A patch that mixes exposed tyrosines and isoleucines with charges of both signs asks two things of a binder: cover the greasy parts closely, and give the polar groups partners to replace the water they lose. That is the problem an antibody Fv faces on the sporulation protein YqfC from Clostridia.

The target sequence: MSWEPKKTAVSALGLPRDVILGDVLISFVGRSQVNVENYRSILIYTDTLIKLQARNCKVVIHGARLKIDYYTAEEMKITGQVGSLEFET

The starting Fv: VH: EVQLQQSGPELVKPGASVKISCKASGYDITESAMNWVKQSHGKSLEWIGDILPSVDLKSYNQKFKARATLTVDKSSSTAYMELRSLTSEDSAVYYCVKINYDSSRGRLIAVWGTGTTVTVSS VL: DIVMTQSPASLAVSLGQRATISCRASKSLTHRGRNKLHWYQQKPGQPPKLLIYLASKLHSGVPVRFSGSGSGTDFTLNIHPVEEEDVATYYCQHRGRTQLTFGSGTKLEIK

Folding the sequences together gives this model.
Amino acid sequence: MSWEPKKTAVSALGLPRDVILGDVLISFVGRSQVNVENYRSILIYTDTLIKLQARNCKVVIHGARLKIDYYTAEEMKITGQVGSLEFET
Amino acid sequence: EVQLQQSGPELVKPGASVKISCKASGYDITESAMNWVKQSHGKSLEWIGDILPSVDLKSYNQKFKARATLTVDKSSSTAYMELRSLTSEDSAVYYCVKINYDSSRGRLIAVWGTGTTVTVSS
Amino acid sequence: DIVMTQSPASLAVSLGQRATISCRASKSLTHRGRNKLHWYQQKPGQPPKLLIYLASKLHSGVPVRFSGSGSGTDFTLNIHPVEEEDVATYYCQHRGRTQLTFGSGTKLEIK
């Protein structure tokens, strides 16, 4: 399967990859805040673990006092003490 | 085919409560938020709140927060909206609405329920 | 909270002519190039149906005589040519961080 040519063509068009490919976007404010865009669903939500479904992976956030401060269909803001973030397939 | 079938009309007295059901078919009810919307006869639409059933996460319009409760029974694929302490101003049509964003295709998807008329008799 | 003002509240348009409906938001609805404003059509006796999403994208099965435009705080729904089946009330809608908001609606009638 050839997935590399698609990524190359997208970059050459000058469009943001997340808009074209639907990739999850994750940004941090230190270890106290995580903003996640382009997620599809919330699989697990506890004060120590948040697991999200994205297009081609799951995003797993570990920490303490984790809280979804707000969410919409397109984005969410997570606050608390972030310990780690990992991707699962 | 996604469909949202709501319970039938309700006639209730002031001060009572009503619990409206919304049965989902054609998708897994836990996959996206279920929204509730009030439409006063011939008037604008007001959002009541939403629920994400997979994690039981809820958001409410502050106007309704003290009187509305959203729940989902996953085993029956049915969402519920309960509205308490009814007044004549609560006479309206109530809709459940599945709203989700397919980020891989850049599409919004919105499917409305059949509507439930609530009449609060004075 | 975001306030959305639709204008006009109602309009009457002759068959074949253009109907123009405006929705103005109290804050920008644009995020990362996405215009988070949607249009719904509600025919008498029916639930609303999604018409246009992200300001300008037609929902599946919607005729091309419907078009949407705008960005930031100002958005427009156009219907050209107007047909009898277009008699309905049209609503704009936005989901912000804490609230989902509808415009007050615009009723379209045929002259």

Every structure and binding outcome here is a computer prediction, and none has been measured. Binder residues carry HC or LC for heavy or light chain, and unlabelled residues are the target's. Numbering runs sequentially along each chain. Each step edits the parent, the best design so far.

We begin with LC G96W and R97W. LC Gly96 grazes Thr72, while LC Arg97 lies against Tyr70 and hydrogen-bonds to it. The pair is predicted to disfavor binding, so the parent stays. The variant cannot be placed reliably on the target, though two tryptophans may simply be too bulky.

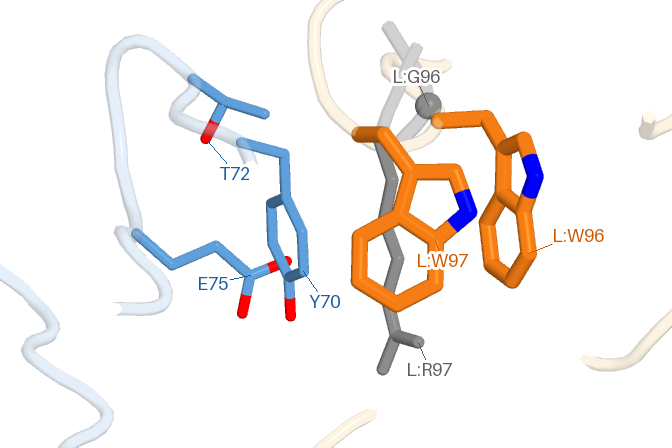
LC R97W and G96W near Tyr70, Thr72 and Glu75, with old side chains gray, new ones orange and target residues blue. Here and below, any dashes link polar atoms that lie close in one sampled model; some don't hold up in repeat predictions, and the text doesn't count them.

Next come HC D50P, HC S104Y and LC G96H. HC Asp50 hydrogen-bonds to Tyr71, HC Ser104 bonds to Arg40 and touches Arg55, and the glycine skims Thr72. Together they probably impair binding and are dropped. No dependable complex emerges, but proline cannot make the aspartate's hydrogen bond.

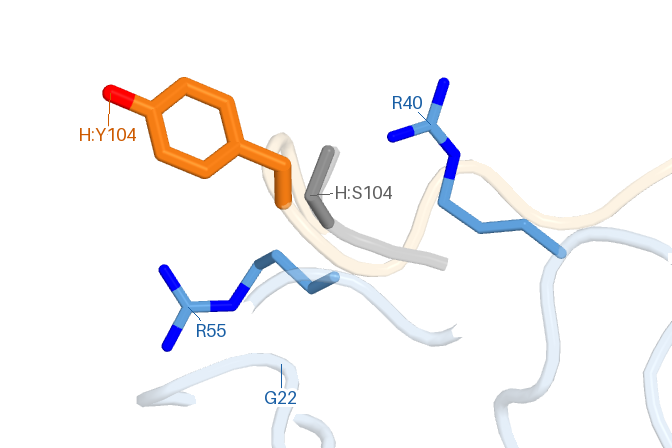
HC S104Y beside Gly22, Arg40 and Arg55.

HC L52R and LC R32S replace a leucine resting on Ile42 and Tyr71 and an arginine that touches Leu25 and pairs with Glu37. Predicted affinity goes down. The geometry is uncertain, but a charge in a greasy spot and a missing salt bridge are both plausible costs.

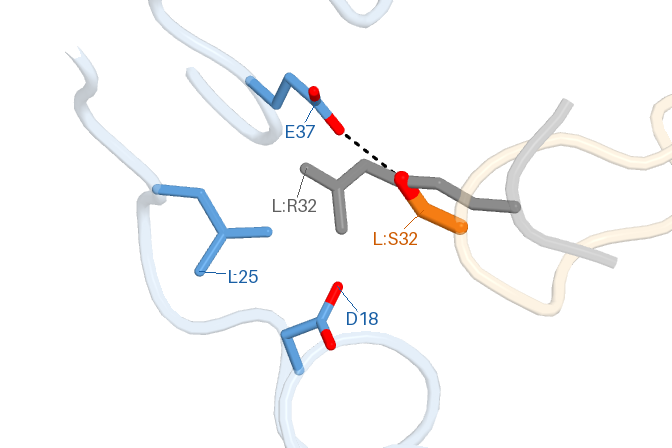
LC R32S with Asp18, Leu25 and Glu37.

This step combines HC E31P, HC S103E and LC L54R. HC Ser103 touches Asn38 and bonds to its backbone, HC Glu31 brushes Arg40 and Ser41, and LC Leu54 brushes Glu74. The computed influence on binding is neutral, and the parent stays. The new glutamate leans on Arg40 and the arginine pairs with Glu74, perhaps just offsetting the lost backbone bond.

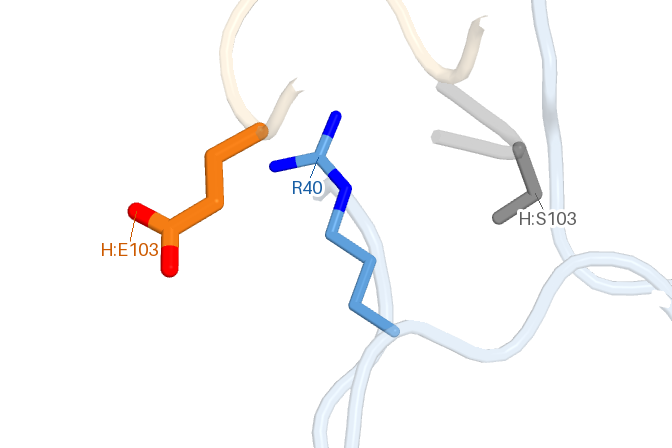
HC S103E by Arg40, with the old binder overlaid on the new pose.

HC A33I and Y101W change an alanine with no stable contact and a tyrosine lying over Ala73 and Glu74. They probably improve binding, and both join the parent. HC Ile33 reaches Tyr71, Thr72 and Ala73. HC Trp101 keeps the old packing and hydrogen-bonds to Asn38, while HC Ser103 loses its bond there. Better filling of space is a likely reason, though either edit could be responsible.

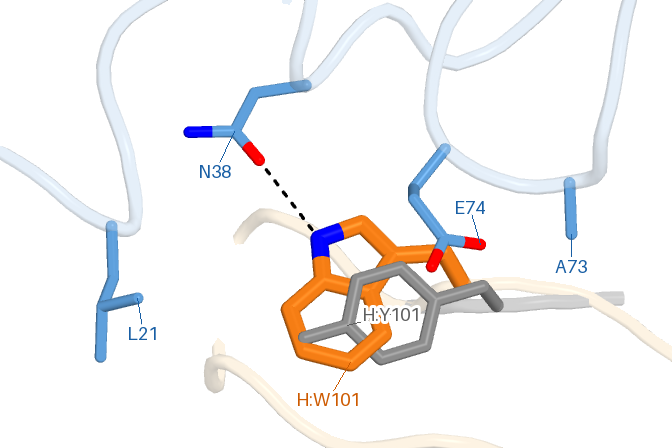
HC Y101W among Leu21, Asn38, Ala73 and Glu74.

LC K36T and R97I replace a lysine bridging Glu74 and Glu75 and the arginine on Tyr70. Predicted affinity goes down sharply. There is no trustworthy structure to inspect, but leaving two acids without their counter-charge could be expensive.

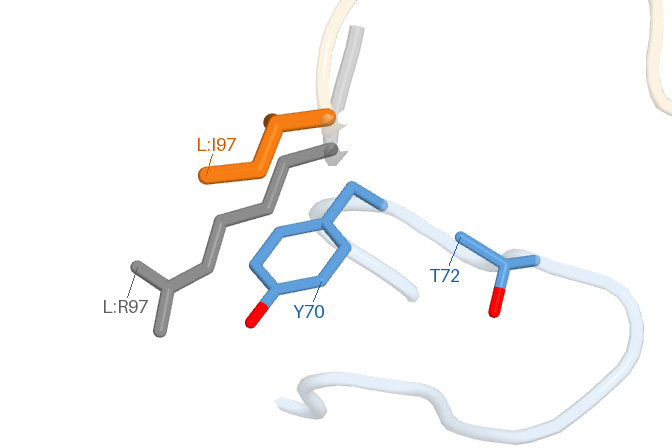
LC R97I near Tyr70 and Thr72.

HC L52M alone alters the leucine against Ile42 and Tyr71. It favors binding in the model and is kept. Methionine touches the same two residues, so the contacts don't explain the gain; its flexible chain may fit them more snugly.

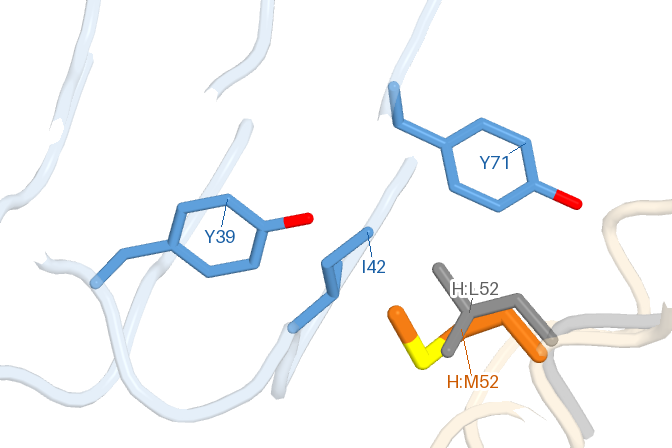
HC L52M with Tyr39, Ile42 and Tyr71.

Now take HC I33M, L57F and S104A. The isoleucine covers Tyr71 through Ala73, the leucine meets Tyr45, Ile68 and Tyr71, and the serine bonds to Arg40. The trio probably impairs binding severely. HC Met33 misses Ala73, HC Phe57 keeps its neighbors but loses a backbone hydrogen bond to Tyr71, and HC Ala104 lets go of Arg40. Any of these losses could matter.

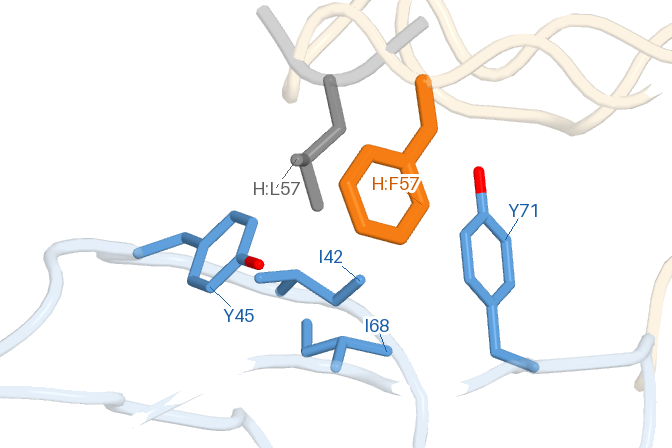
HC L57F among Ile42, Tyr45, Ile68 and Tyr71.

HC S104G, LC K36Y and LC R95Y change the serine on Arg40, the lysine on Glu74 and Glu75, and an arginine that touches Thr72 and bonds to Tyr71's backbone. Predicted affinity goes down. LC Tyr36 hydrogen-bonds to Glu74, LC Tyr95 rests on Ala73, and HC Trp101 loses Asn38 and Ala73. New salt bridges from LC Arg34 and LC Arg97 apparently fail to make up for the original polar links.

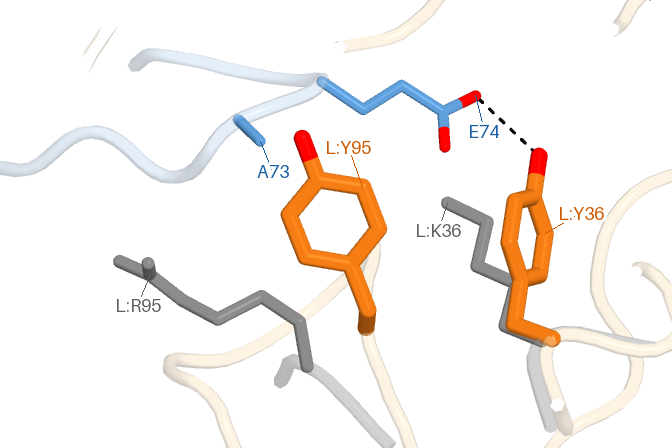
LC K36Y and R95Y by Ala73 and Glu74, with the old binder overlaid on the new pose.

HC S103V, HC S104D and LC R97P replace two serines bonded to Arg40, the first also touching Asn38, and the arginine on Tyr70. The set is predicted to favor binding and becomes the parent. Valine lies against Asn38 and Arg40, aspartate forms a salt bridge with Arg40, and proline still covers Tyr70. The new charge pair may help outweigh LC Lys36 losing its bridge to Glu74, but no edit is isolated.

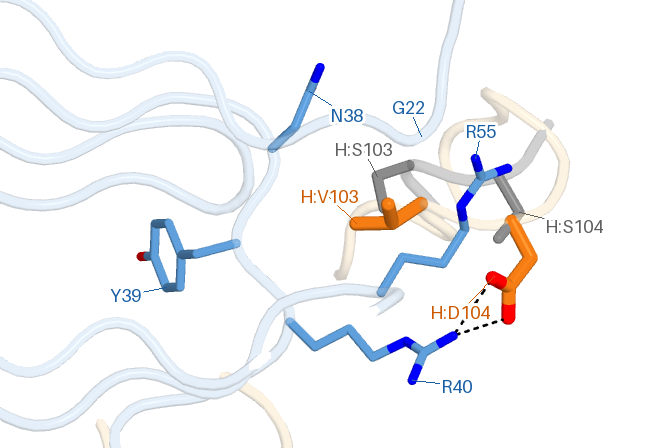
HC S103V and S104D with Asn38, Tyr39, Arg40 and Arg55.

HC S54L, HC V103F and LC R95K follow. The serine bonds to Ile42's backbone, the valine sits on Asn38 and Arg40, and the arginine bonds to Tyr71's backbone. They probably impair binding greatly. Phenylalanine adds Tyr39, but both backbone bonds vanish, as does the bond from HC Trp101 to Asn38. Contacts gained elsewhere seem a poor exchange.

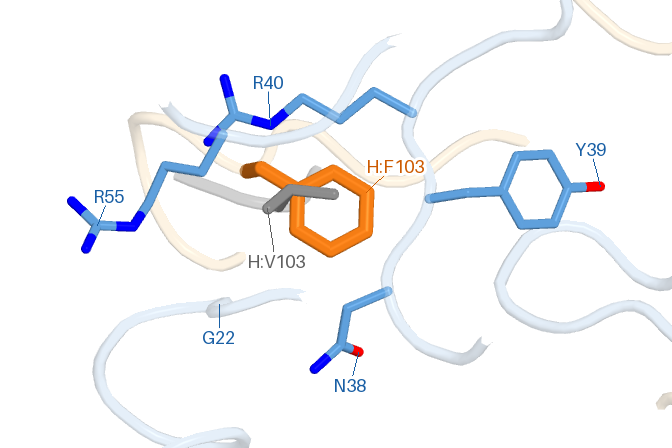
HC V103F beside Asn38, Tyr39, Arg40 and Arg55.

HC V103F returns with HC M52R and LC G33R. Besides that valine, these replace the methionine on Ile42 and Tyr71 and a glycine whose backbone bonds to Arg17. Predicted affinity falls steeply. HC Arg52 trades Tyr71 for Tyr39, the Arg17 bond disappears, and HC Trp101 again loses Asn38. That repeated loss suggests the phenylalanine crowds its loop.

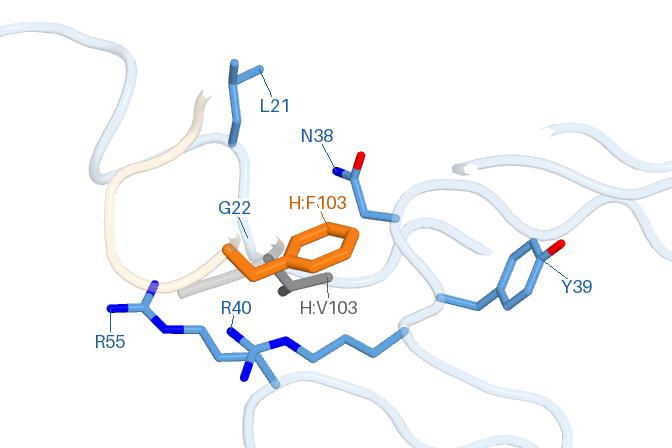
HC V103F with Leu21, Gly22, Asn38, Tyr39 and Arg40.

HC I99V trims a residue that only brushes Ala73. Its modelled influence is neutral, so it is not adopted. Valine is just as peripheral, and new contacts elsewhere, including HC Ile33 on Ala73 and an HC Ser59 bond to Tyr71, bring no evident benefit.

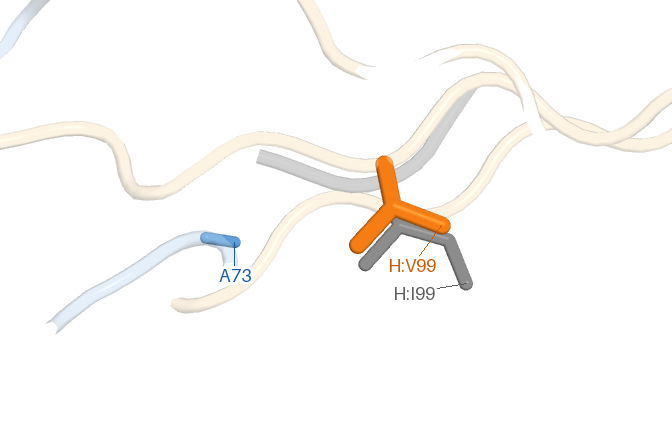
HC I99V near Ala73.

LC G96W, now alone, replaces the glycine at the edge of Thr72. It probably impairs binding. Tryptophan finds no lasting partner, although LC Arg34 gains a bridge to Glu37. The loop may need glycine's small size or backbone freedom.

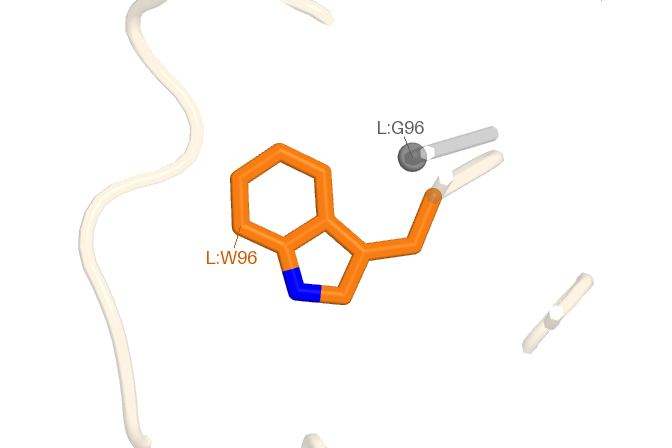
LC G96W, with no target residue close enough to draw.

HC D50E, HC S54T and LC R32K are conservative swaps at residues that engage Tyr71, Ile42's backbone and Glu37, respectively. Predicted affinity goes down a long way. Glutamate and lysine keep their partners, but threonine gives up the backbone bond to lean on Leu43, and HC Ile33 slips off Thr72. Exact geometry appears to matter even when the chemistry is preserved.

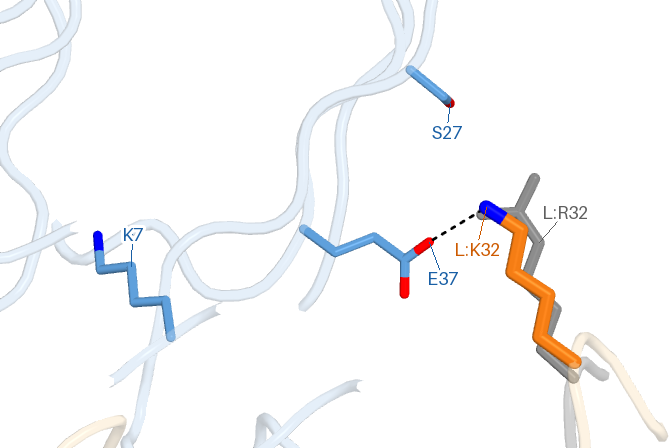
LC R32K with Lys7, Ser27 and Glu37.

HC D56G, HC I99V and LC T30I involve residues whose only contact is the isoleucine's light touch on Ala73. Together they favor binding in the prediction and are carried forward. None gains a contact itself, but LC His31 now bonds to Tyr70, and the HC Ile33 and HC Ser59 contacts seen with HC I99V alone reappear. Since that edit was neutral, one or both of the others likely contribute, perhaps by reshaping their loops.

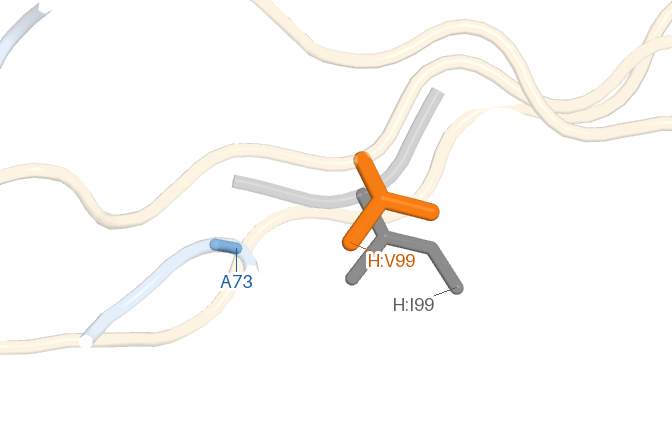
HC I99V alongside Ala73.

LC R34K changes an arginine that now just grazes Asp18. It probably makes no difference to binding, and the parent stays. Lysine hardly reaches Glu37, which fits a position on the fringe of the interface.

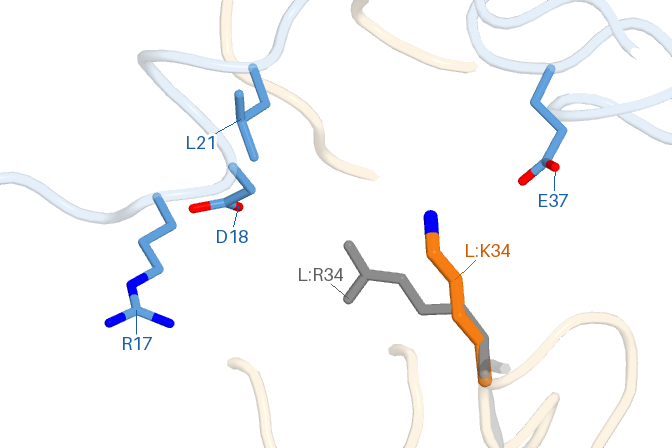
LC R34K with Arg17, Asp18, Leu21 and Glu37.

The best design carries HC A33I, L52M, D56G, I99V, Y101W, S103V and S104D, plus LC T30I and R97P. It is predicted to bind far better than the starting Fv, with a confidently modelled interface.

Its sequence: VH: EVQLQQSGPELVKPGASVKISCKASGYDITESIMNWVKQSHGKSLEWIGDIMPSVGLKSYNQKFKARATLTVDKSSSTAYMELRSLTSEDSAVYYCVKVNWDVDRGRLIAVWGTGTTVTVSS VL: DIVMTQSPASLAVSLGQRATISCRASKSLIHRGRNKLHWYQQKPGQPPKLLIYLASKLHSGVPVRFSGSGSGTDFTLNIHPVEEEDVATYYCQHRGPTQLTFGSGTKLEIK

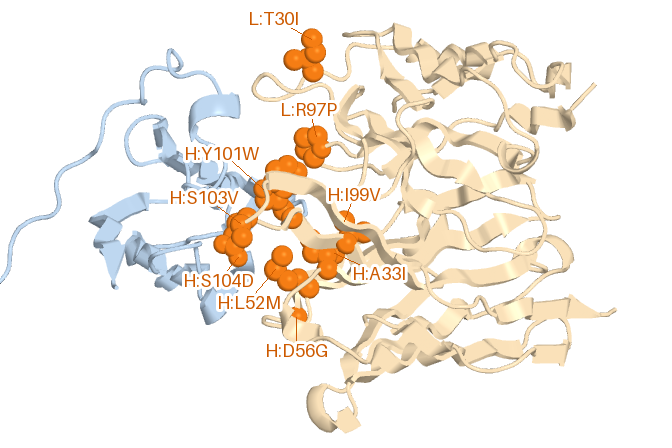
The whole final complex, with the target pale blue, the binder pale orange and side chains that differ from the start as orange spheres.

So what does YqfC want? The predictions favor aliphatic side chains at HC 33, 52, 55 and 57 to cover Tyr71 and the nearby Ile42, Tyr45 and Ile68, with HC Asp50 and HC Ser59 hydrogen-bonding to Tyr71. Around Asn38 and Arg40, they favor the combination of HC Trp101, a compact HC Val103 and an acidic HC Asp104. The target's acids are met by positive charges, LC Arg32 for Glu37 and LC Lys36 for Glu74 and Glu75, while LC Pro97 suffices to cover Tyr70. HC Ser54 and LC Arg95 hold the target's backbone and look worth preserving.

The predictions argue against bulk at LC 96. More tentatively, because these edits came in groups, they also argue against arginine at HC 52, phenylalanine at HC 103, an uncharged LC 36, and even mild swaps that sacrifice a backbone hydrogen bond.